# Fitting a minibinder to the strands and helix of IF-3

A tyrosine sits near the start of a long helix in translation initiation factor IF-3 from Candidatus Desantisbacteria, close to where that helix meets a small sheet. The surface around it was the target site for a 67-residue helical minibinder.

Target sequence: MRINEAIRAMEVRVIDETGQQAGVMTVQEALKIAREKGLDLIQIAESAIPPVCKFGEYGKYKYELEKREKLLKKKQRVIEVKEVRIRPQISEHDLQIKMRNIRRFLEEGCRVKINLVFKGRQMEHQELGSKILQRLETELGSLFIVEQQPRLEGTSRIAILAPKR

Starting binder sequence: SQAEAYREVKREFAKLSPAAAREVEQLESSLRAMGGDLDREGDAEVMIKLLFFQNPEEMEEVLRRLN

Computed backbone of the complex, before any changes:
Amino acid sequence: MRINEAIRAMEVRVIDETGQQAGVMTVQEALKIAREKGLDLIQIAESAIPPVCKFGEYGKYKYELEKREKLLKKKQRVIEVKEVRIRPQISEHDLQIKMRNIRRFLEEGCRVKINLVFKGRQMEHQELGSKILQRLETELGSLFIVEQQPRLEGTSRIAILAPKR
Amino acid sequence: SQAEAYREVKREFAKLSPAAAREVEQLESSLRAMGGDLDREGDAEVMIKLLFFQNPEEMEEVLRRLN
């Protein structure tokens, strides 16, 4: 978490302490406003461009974050999608490893993207790919619903499985 | 994707109460006023983290329902 002078952007989008916009401004302008309010400038997310920052008291936020970090680790799996790549000619041993991982991800509450990757002669491998999808349904079908049916996307067939609630 | 995750979180958070639904709308409006786009991964992550920041107990319940 980056705060105050640790923020490495030239411009930021600012949400004030009440949750309302304070505008787009330079980091230096935002720091001056935060100082005048007696608050910290807190970068909310790492991937936002320009970064979004909030005025607030980092000490209070840090305390609440510590309480939530254990819970967030356990719950972030609900939001995550795990990709499992499978080639149609996969050995039985390697397929069982993939199946075990898919089972684990579904039991953890994650969605699973099944990526059947075809190389070379795609048409010759479609039947093998279909048999793999059939095995997933047979062995793991009680653990998931099909959120996206298998469809061809480029050189892959893609399916998305969601855990049963 | 974070955009997909945000849509699920928003749906469950808004169901908690009319006040929760209004808070999401207000935060979305603030972000959009600064050029935000909730289909963009970074801005979707911002919304999720703002909801946690301002509503920690409600977000614990939302995560429980999504599990």

Each variant below carried one substitution in the binder and was compared with the incumbent, the best design up to that point. All structures and changes in binding came from computation, and none was measured.

## The sheet and the start of the long helix

In silico, M34->L raised the predicted affinity for the target. On the binder's second helix, methionine had stretched across target residues R13, V14, I15, Q21, G23 and V24. Leucine kept this patch except for V14 and V24, while binder S30 and A33 gained contacts with target Q20 and Q21, respectively. The shorter, less flexible side chain may have let the helix settle against that loop. This variant became the incumbent.

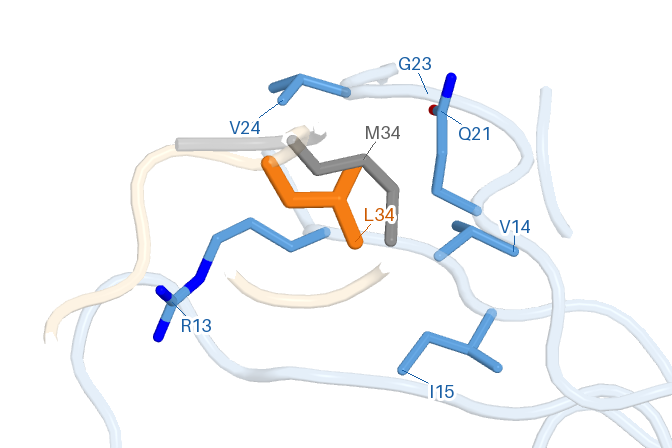
M34->L, with the old side chain in gray, the new one in orange and target residues R13, V14, I15, Q21, G23 and V24 in blue. Throughout, dashed lines are the polar contacts of just the one model drawn; the discussion ignores those that don't recur across predictions.

Carrying F53->K, the binder formed a far weaker predicted interaction than the incumbent did. The phenylalanine, on the third helix, had rested against target M1, I42, I44, K54 and Y61, the tyrosine beside the sheet. With lysine, the binder could not be placed reliably. Losing the ring and bringing a positive charge near target K54 were both plausible costs.

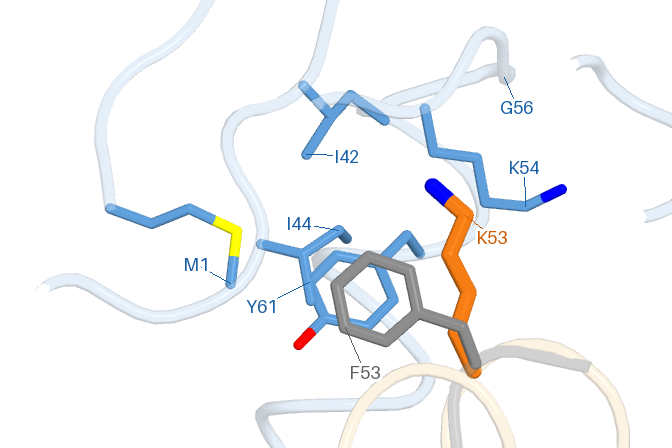
F53->K, laid onto the earlier design's pose, with target M1, I42, I44, K54, G56 and Y61.

When L34->V was made, predicted recognition of the target deteriorated. Leucine had reached target R13, I15, Q21 and G23, whereas valine gave no dependable model of the complex. Valine is also hydrophobic, but it is shorter and branches next to the backbone, so it probably reached the sheet less well and suited the helix less.

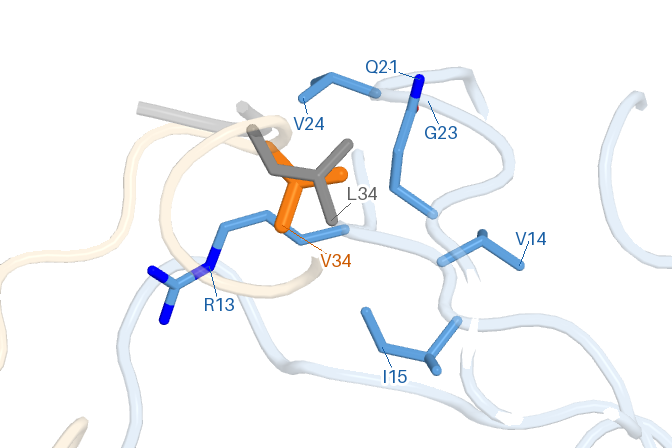
L34->V beside target R13, I15, Q21 and G23.

The computed affinity fell sharply with F53->D. The ring's packing around target I42, I44 and Y61 gave way to an uncertain binding arrangement. A negative charge might have seemed a good partner for target K54, but both charges had now fared badly here, which suggested a need for nonpolar bulk.

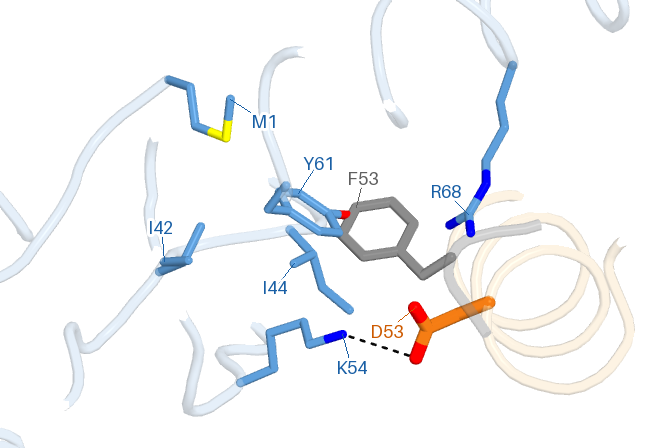
F53->D among target M1, I42, I44, K54, Y61 and R68.

## The binder's first helix and the target's loops

With E4->K, the modelled interaction roughly matched the incumbent's. Neither glutamate nor lysine kept up any contact with the target from this spot on the first helix, which probably explained why reversing the charge mattered so little. The substitution was not kept.

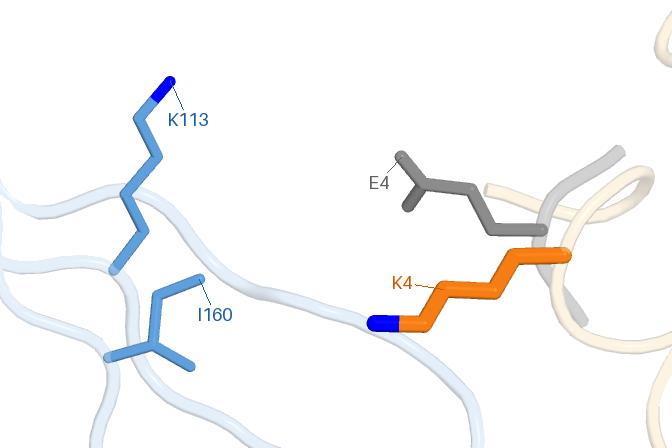
E4->K, shown with target K113 and I160.

Once S30->N was introduced, recognition was predicted to deteriorate severely. Serine had lain against target Q20 and Q21 and formed hydrogen bonds to the backbone of G19 and Q21. The asparagine variant had no trustworthy placement. Asparagine can also form hydrogen bonds, but a backbone partner has little freedom to adjust, and the larger amide probably did not fit where the hydroxyl had.

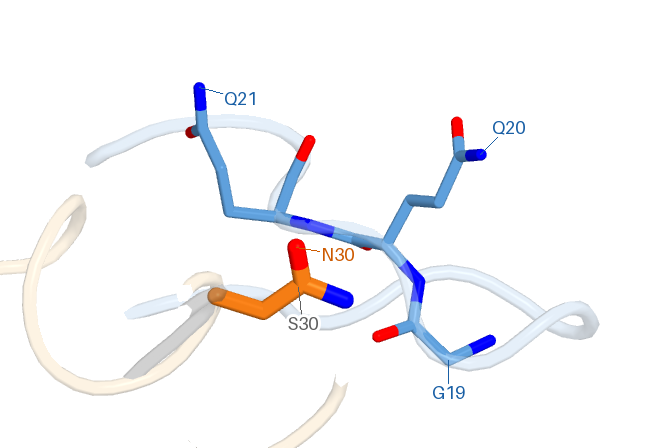
S30->N, laid onto the earlier design's pose, with target G19, Q20 and Q21.

In the calculations, V46->A increased the expected affinity. Alanine, on the third helix, still touched target V52 as valine had. Binder L31 now reached V52 too, and binder L50 met target K54, although binder K49 and P56 stopped packing against target A45 and R68, respectively. A smaller residue that favors helices may have let its neighbors sit more snugly on the sheet. A46 joined L34 in the incumbent.

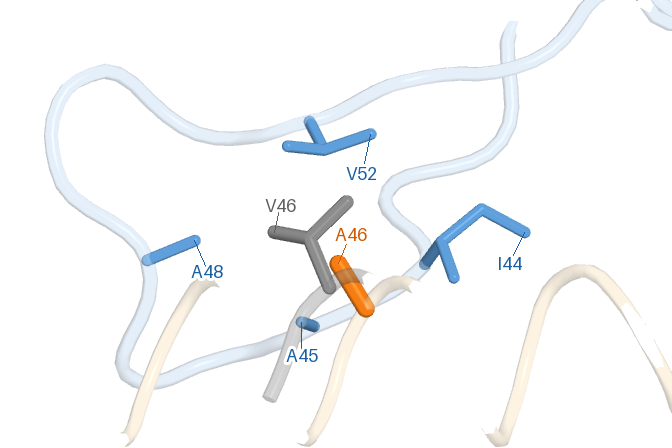
V46->A facing target I44, A45, A48 and V52.

## Along the target's long helix

Bearing L63->I, the binder was predicted to hold the target about as well as the incumbent. Leucine, on the fourth helix, had made no consistent contact in that design, while isoleucine touched target L71. The added contact brought no clear benefit, and leucine stayed.

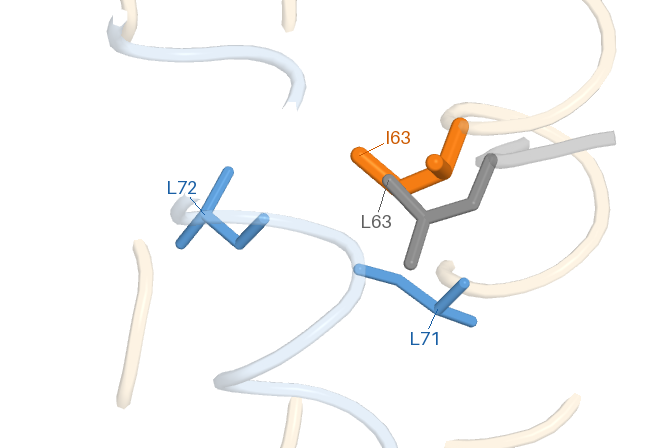
L63->I near target L71 and L72.

After F52->Y, predicted recognition continued essentially unaltered. Both rings lay against target R68 and L72 from the binder's third helix. The added hydroxyl apparently found neither a useful partner nor an obstacle, and it was not carried forward.

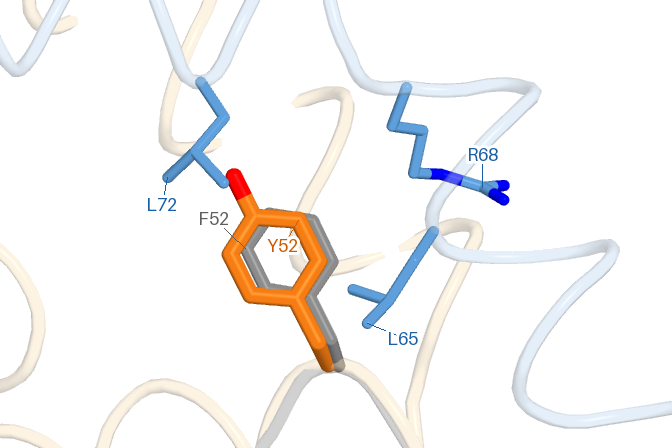
F52->Y alongside target L65, R68 and L72.

In silico, F52->M raised the expected affinity. Methionine kept the contact with target R68 and exchanged L72 for L65. Elsewhere, binder F53 traded target L65 for K60, binder P56 met target E64, and binder L63 met target L72. A flexible nonpolar chain may have followed the helix surface better than either rigid ring. The incumbent now carried L34, A46 and M52.

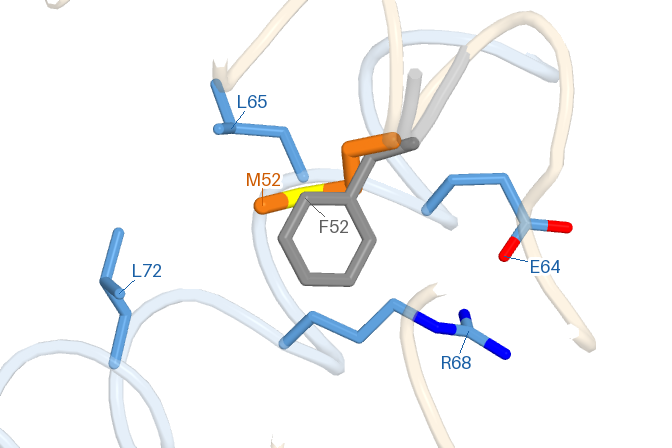
F52->M with target E64, L65, R68 and L72.

Carrying L63->A, the binder made a weaker computed interaction than the new incumbent. By this stage leucine lay against both L71 and L72 of the target, and alanine retained only L72. Binder F53, P56 and L66 also lost their respective contacts with target K60, E64 and K75. A new salt bridge from binder K49 to target E69 apparently could not make up for the thinner packing.

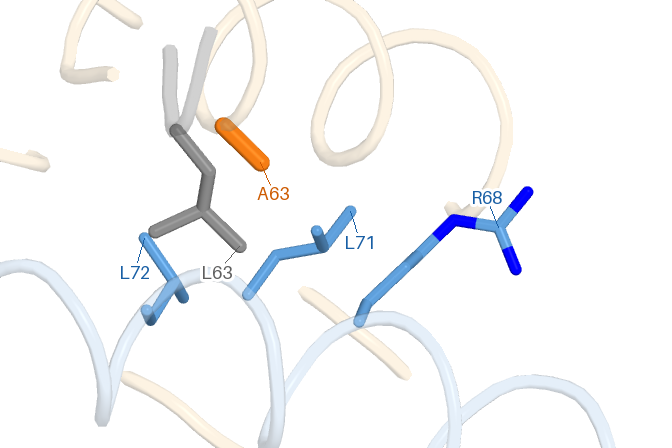
L63->A opposite target R68, L71 and L72.

## The charged edges

With E60->D in place, recognition was expected to stay about the same. Aspartate preserved the salt bridge that glutamate had made from the fourth helix to target R68, so side-chain length seemed to matter little. Other contacts shifted in both directions: binder I48 gained target L72, for example, while binder E8 lost its salt bridge to target K75. The incumbent kept E60.

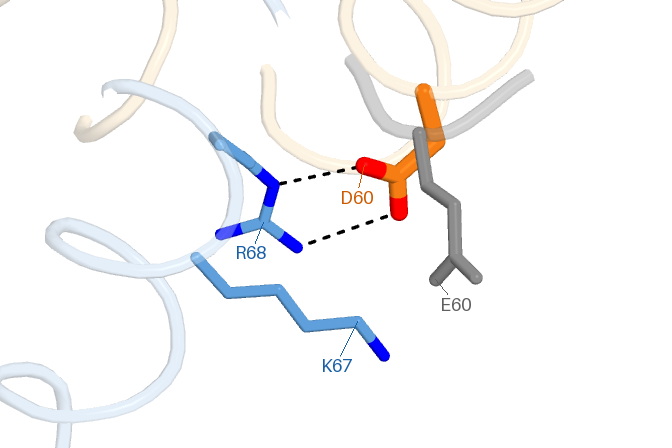
E60->D next to target K67 and R68.

The modelled affinity dropped with Q54->E. The binder's glutamine had packed against target K54 and formed a hydrogen bond with it. Glutamate kept the packing, made a salt bridge to that lysine and added a hydrogen bond to target Y61, so the local contacts did not explain the drop. Possible costs were stripping water from a charged group and changes elsewhere, including lost contacts between binder F53 and target K54 and between binder M52 and target L65.

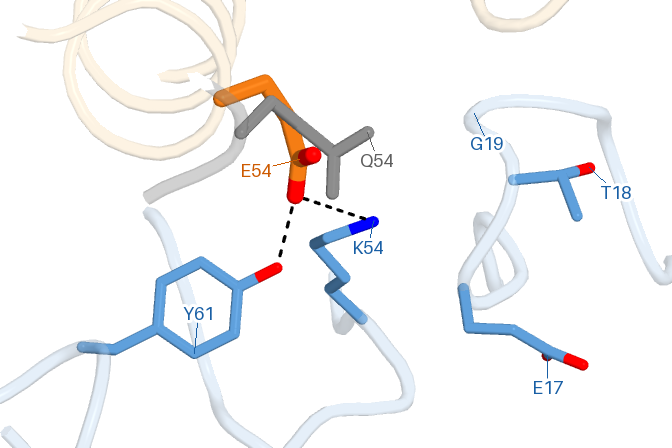
Binder substitution Q54->E with target E17, T18, G19, K54 and Y61.

The binder with E8->V formed a predicted interaction on a par with the incumbent's. On the first helix, a salt bridge to target K75 was replaced by nonpolar contact with target I79. Either the two were of similar worth or this edge contributed little. Glutamate was retained.

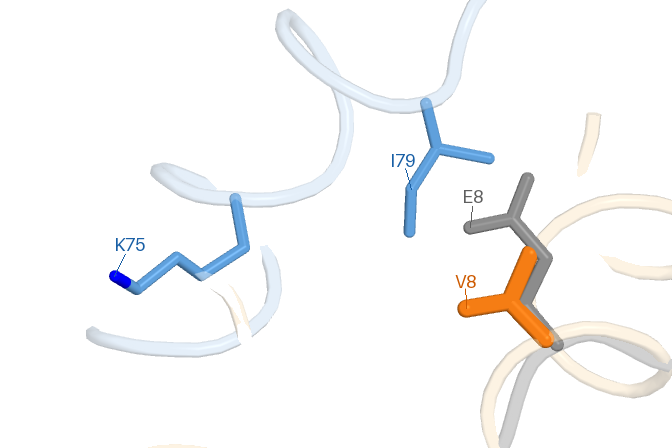
E8->V beside target K75 and I79.

When E60->R was made, computed recognition worsened. Arginine still touched target R68, but it put a positive charge where glutamate had supplied a salt bridge. Since aspartate had been tolerated, the sign of the charge appeared to be what counted.

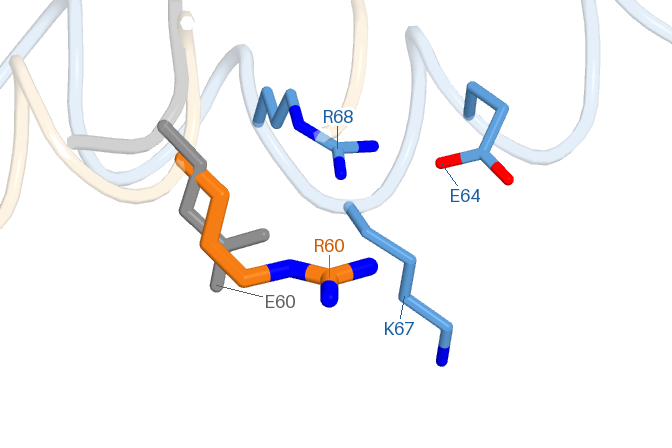
E60->R near target E64, K67 and R68.

## The strands around target I15

In silico, L34->G greatly lowered the predicted affinity. Glycine left no side chain to cover target R13, I15, Q21 and G23, and no reliable complex emerged. It probably both emptied the patch and loosened the binder's second helix.

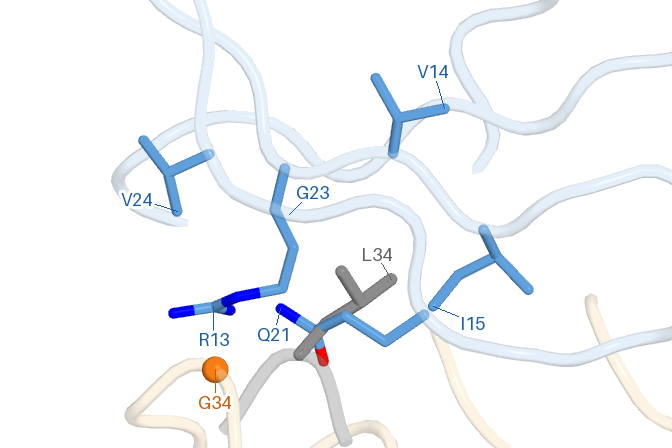
L34->G with target R13, V14, I15, Q21, G23 and V24.

Carrying L34->E, the binder had a far weaker modelled interaction than the incumbent, and its position on the target was uncertain. Glutamate could in principle have paired with target R13, but leucine had also covered I15 and G23. Burying a charge against that surface likely cost more than any pairing could return.

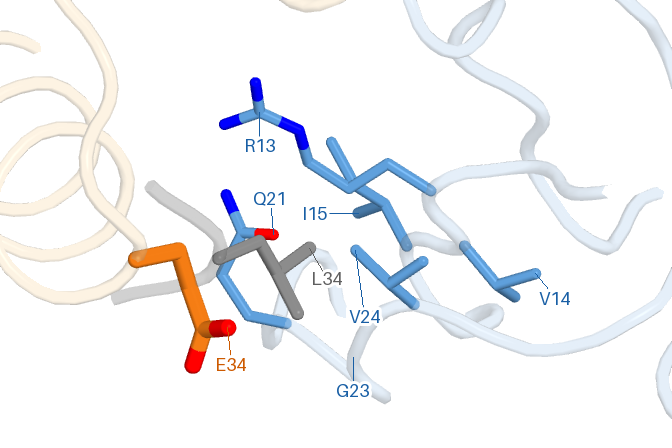
L34->E facing target R13, I15, Q21 and G23.

## The whole interface

The best design overall combined M34->L, V46->A and F52->M, and its predicted binding was far better than that of the starting design.

Final binder sequence: SQAEAYREVKREFAKLSPAAAREVEQLESSLRALGGDLDREGDAEAMIKLLMFQNPEEMEEVLRRLN

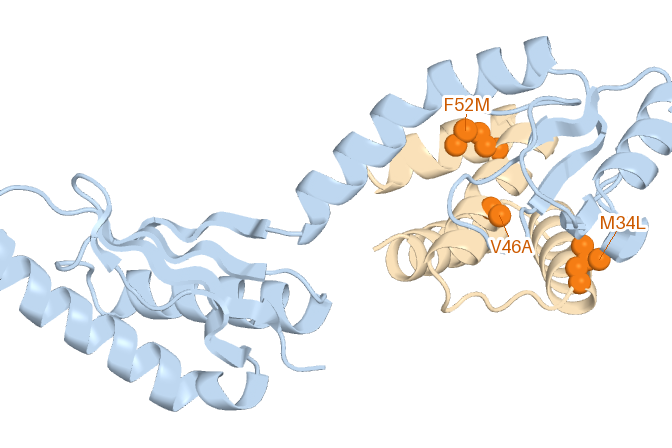
The final complex, with the target in pale blue, the binder in pale orange and the side chains changed by M34->L, V46->A and F52->M as orange spheres.

Over the target's sheet, the predictions favored closely fitted, uncharged side chains, and they were most sensitive at binder positions 30, 34 and 53. Position 30 preferred serine to asparagine for bonding to the backbone of target G19 and Q21. Position 34 did best with leucine over target I15, less well with methionine or valine, and far worse with glycine or glutamate. Position 53 strongly favored phenylalanine against target Y61 over a charge of either sign. Nearby, at position 46, alanine suited target V52 better than the bulkier valine.

Along the target's long helix, the predictions favored flexible methionine over an aromatic ring at binder position 52, a side chain the size of leucine at 63, and an acid of either length at 60 to face target R68. Binder positions 4 and 8 tolerated the changes tried. The other substitutions to avoid, by these predictions, were trimming position 63 to alanine, placing a positive charge at 60, and turning the neutral glutamine at 54 into glutamate, even though that offered a salt bridge.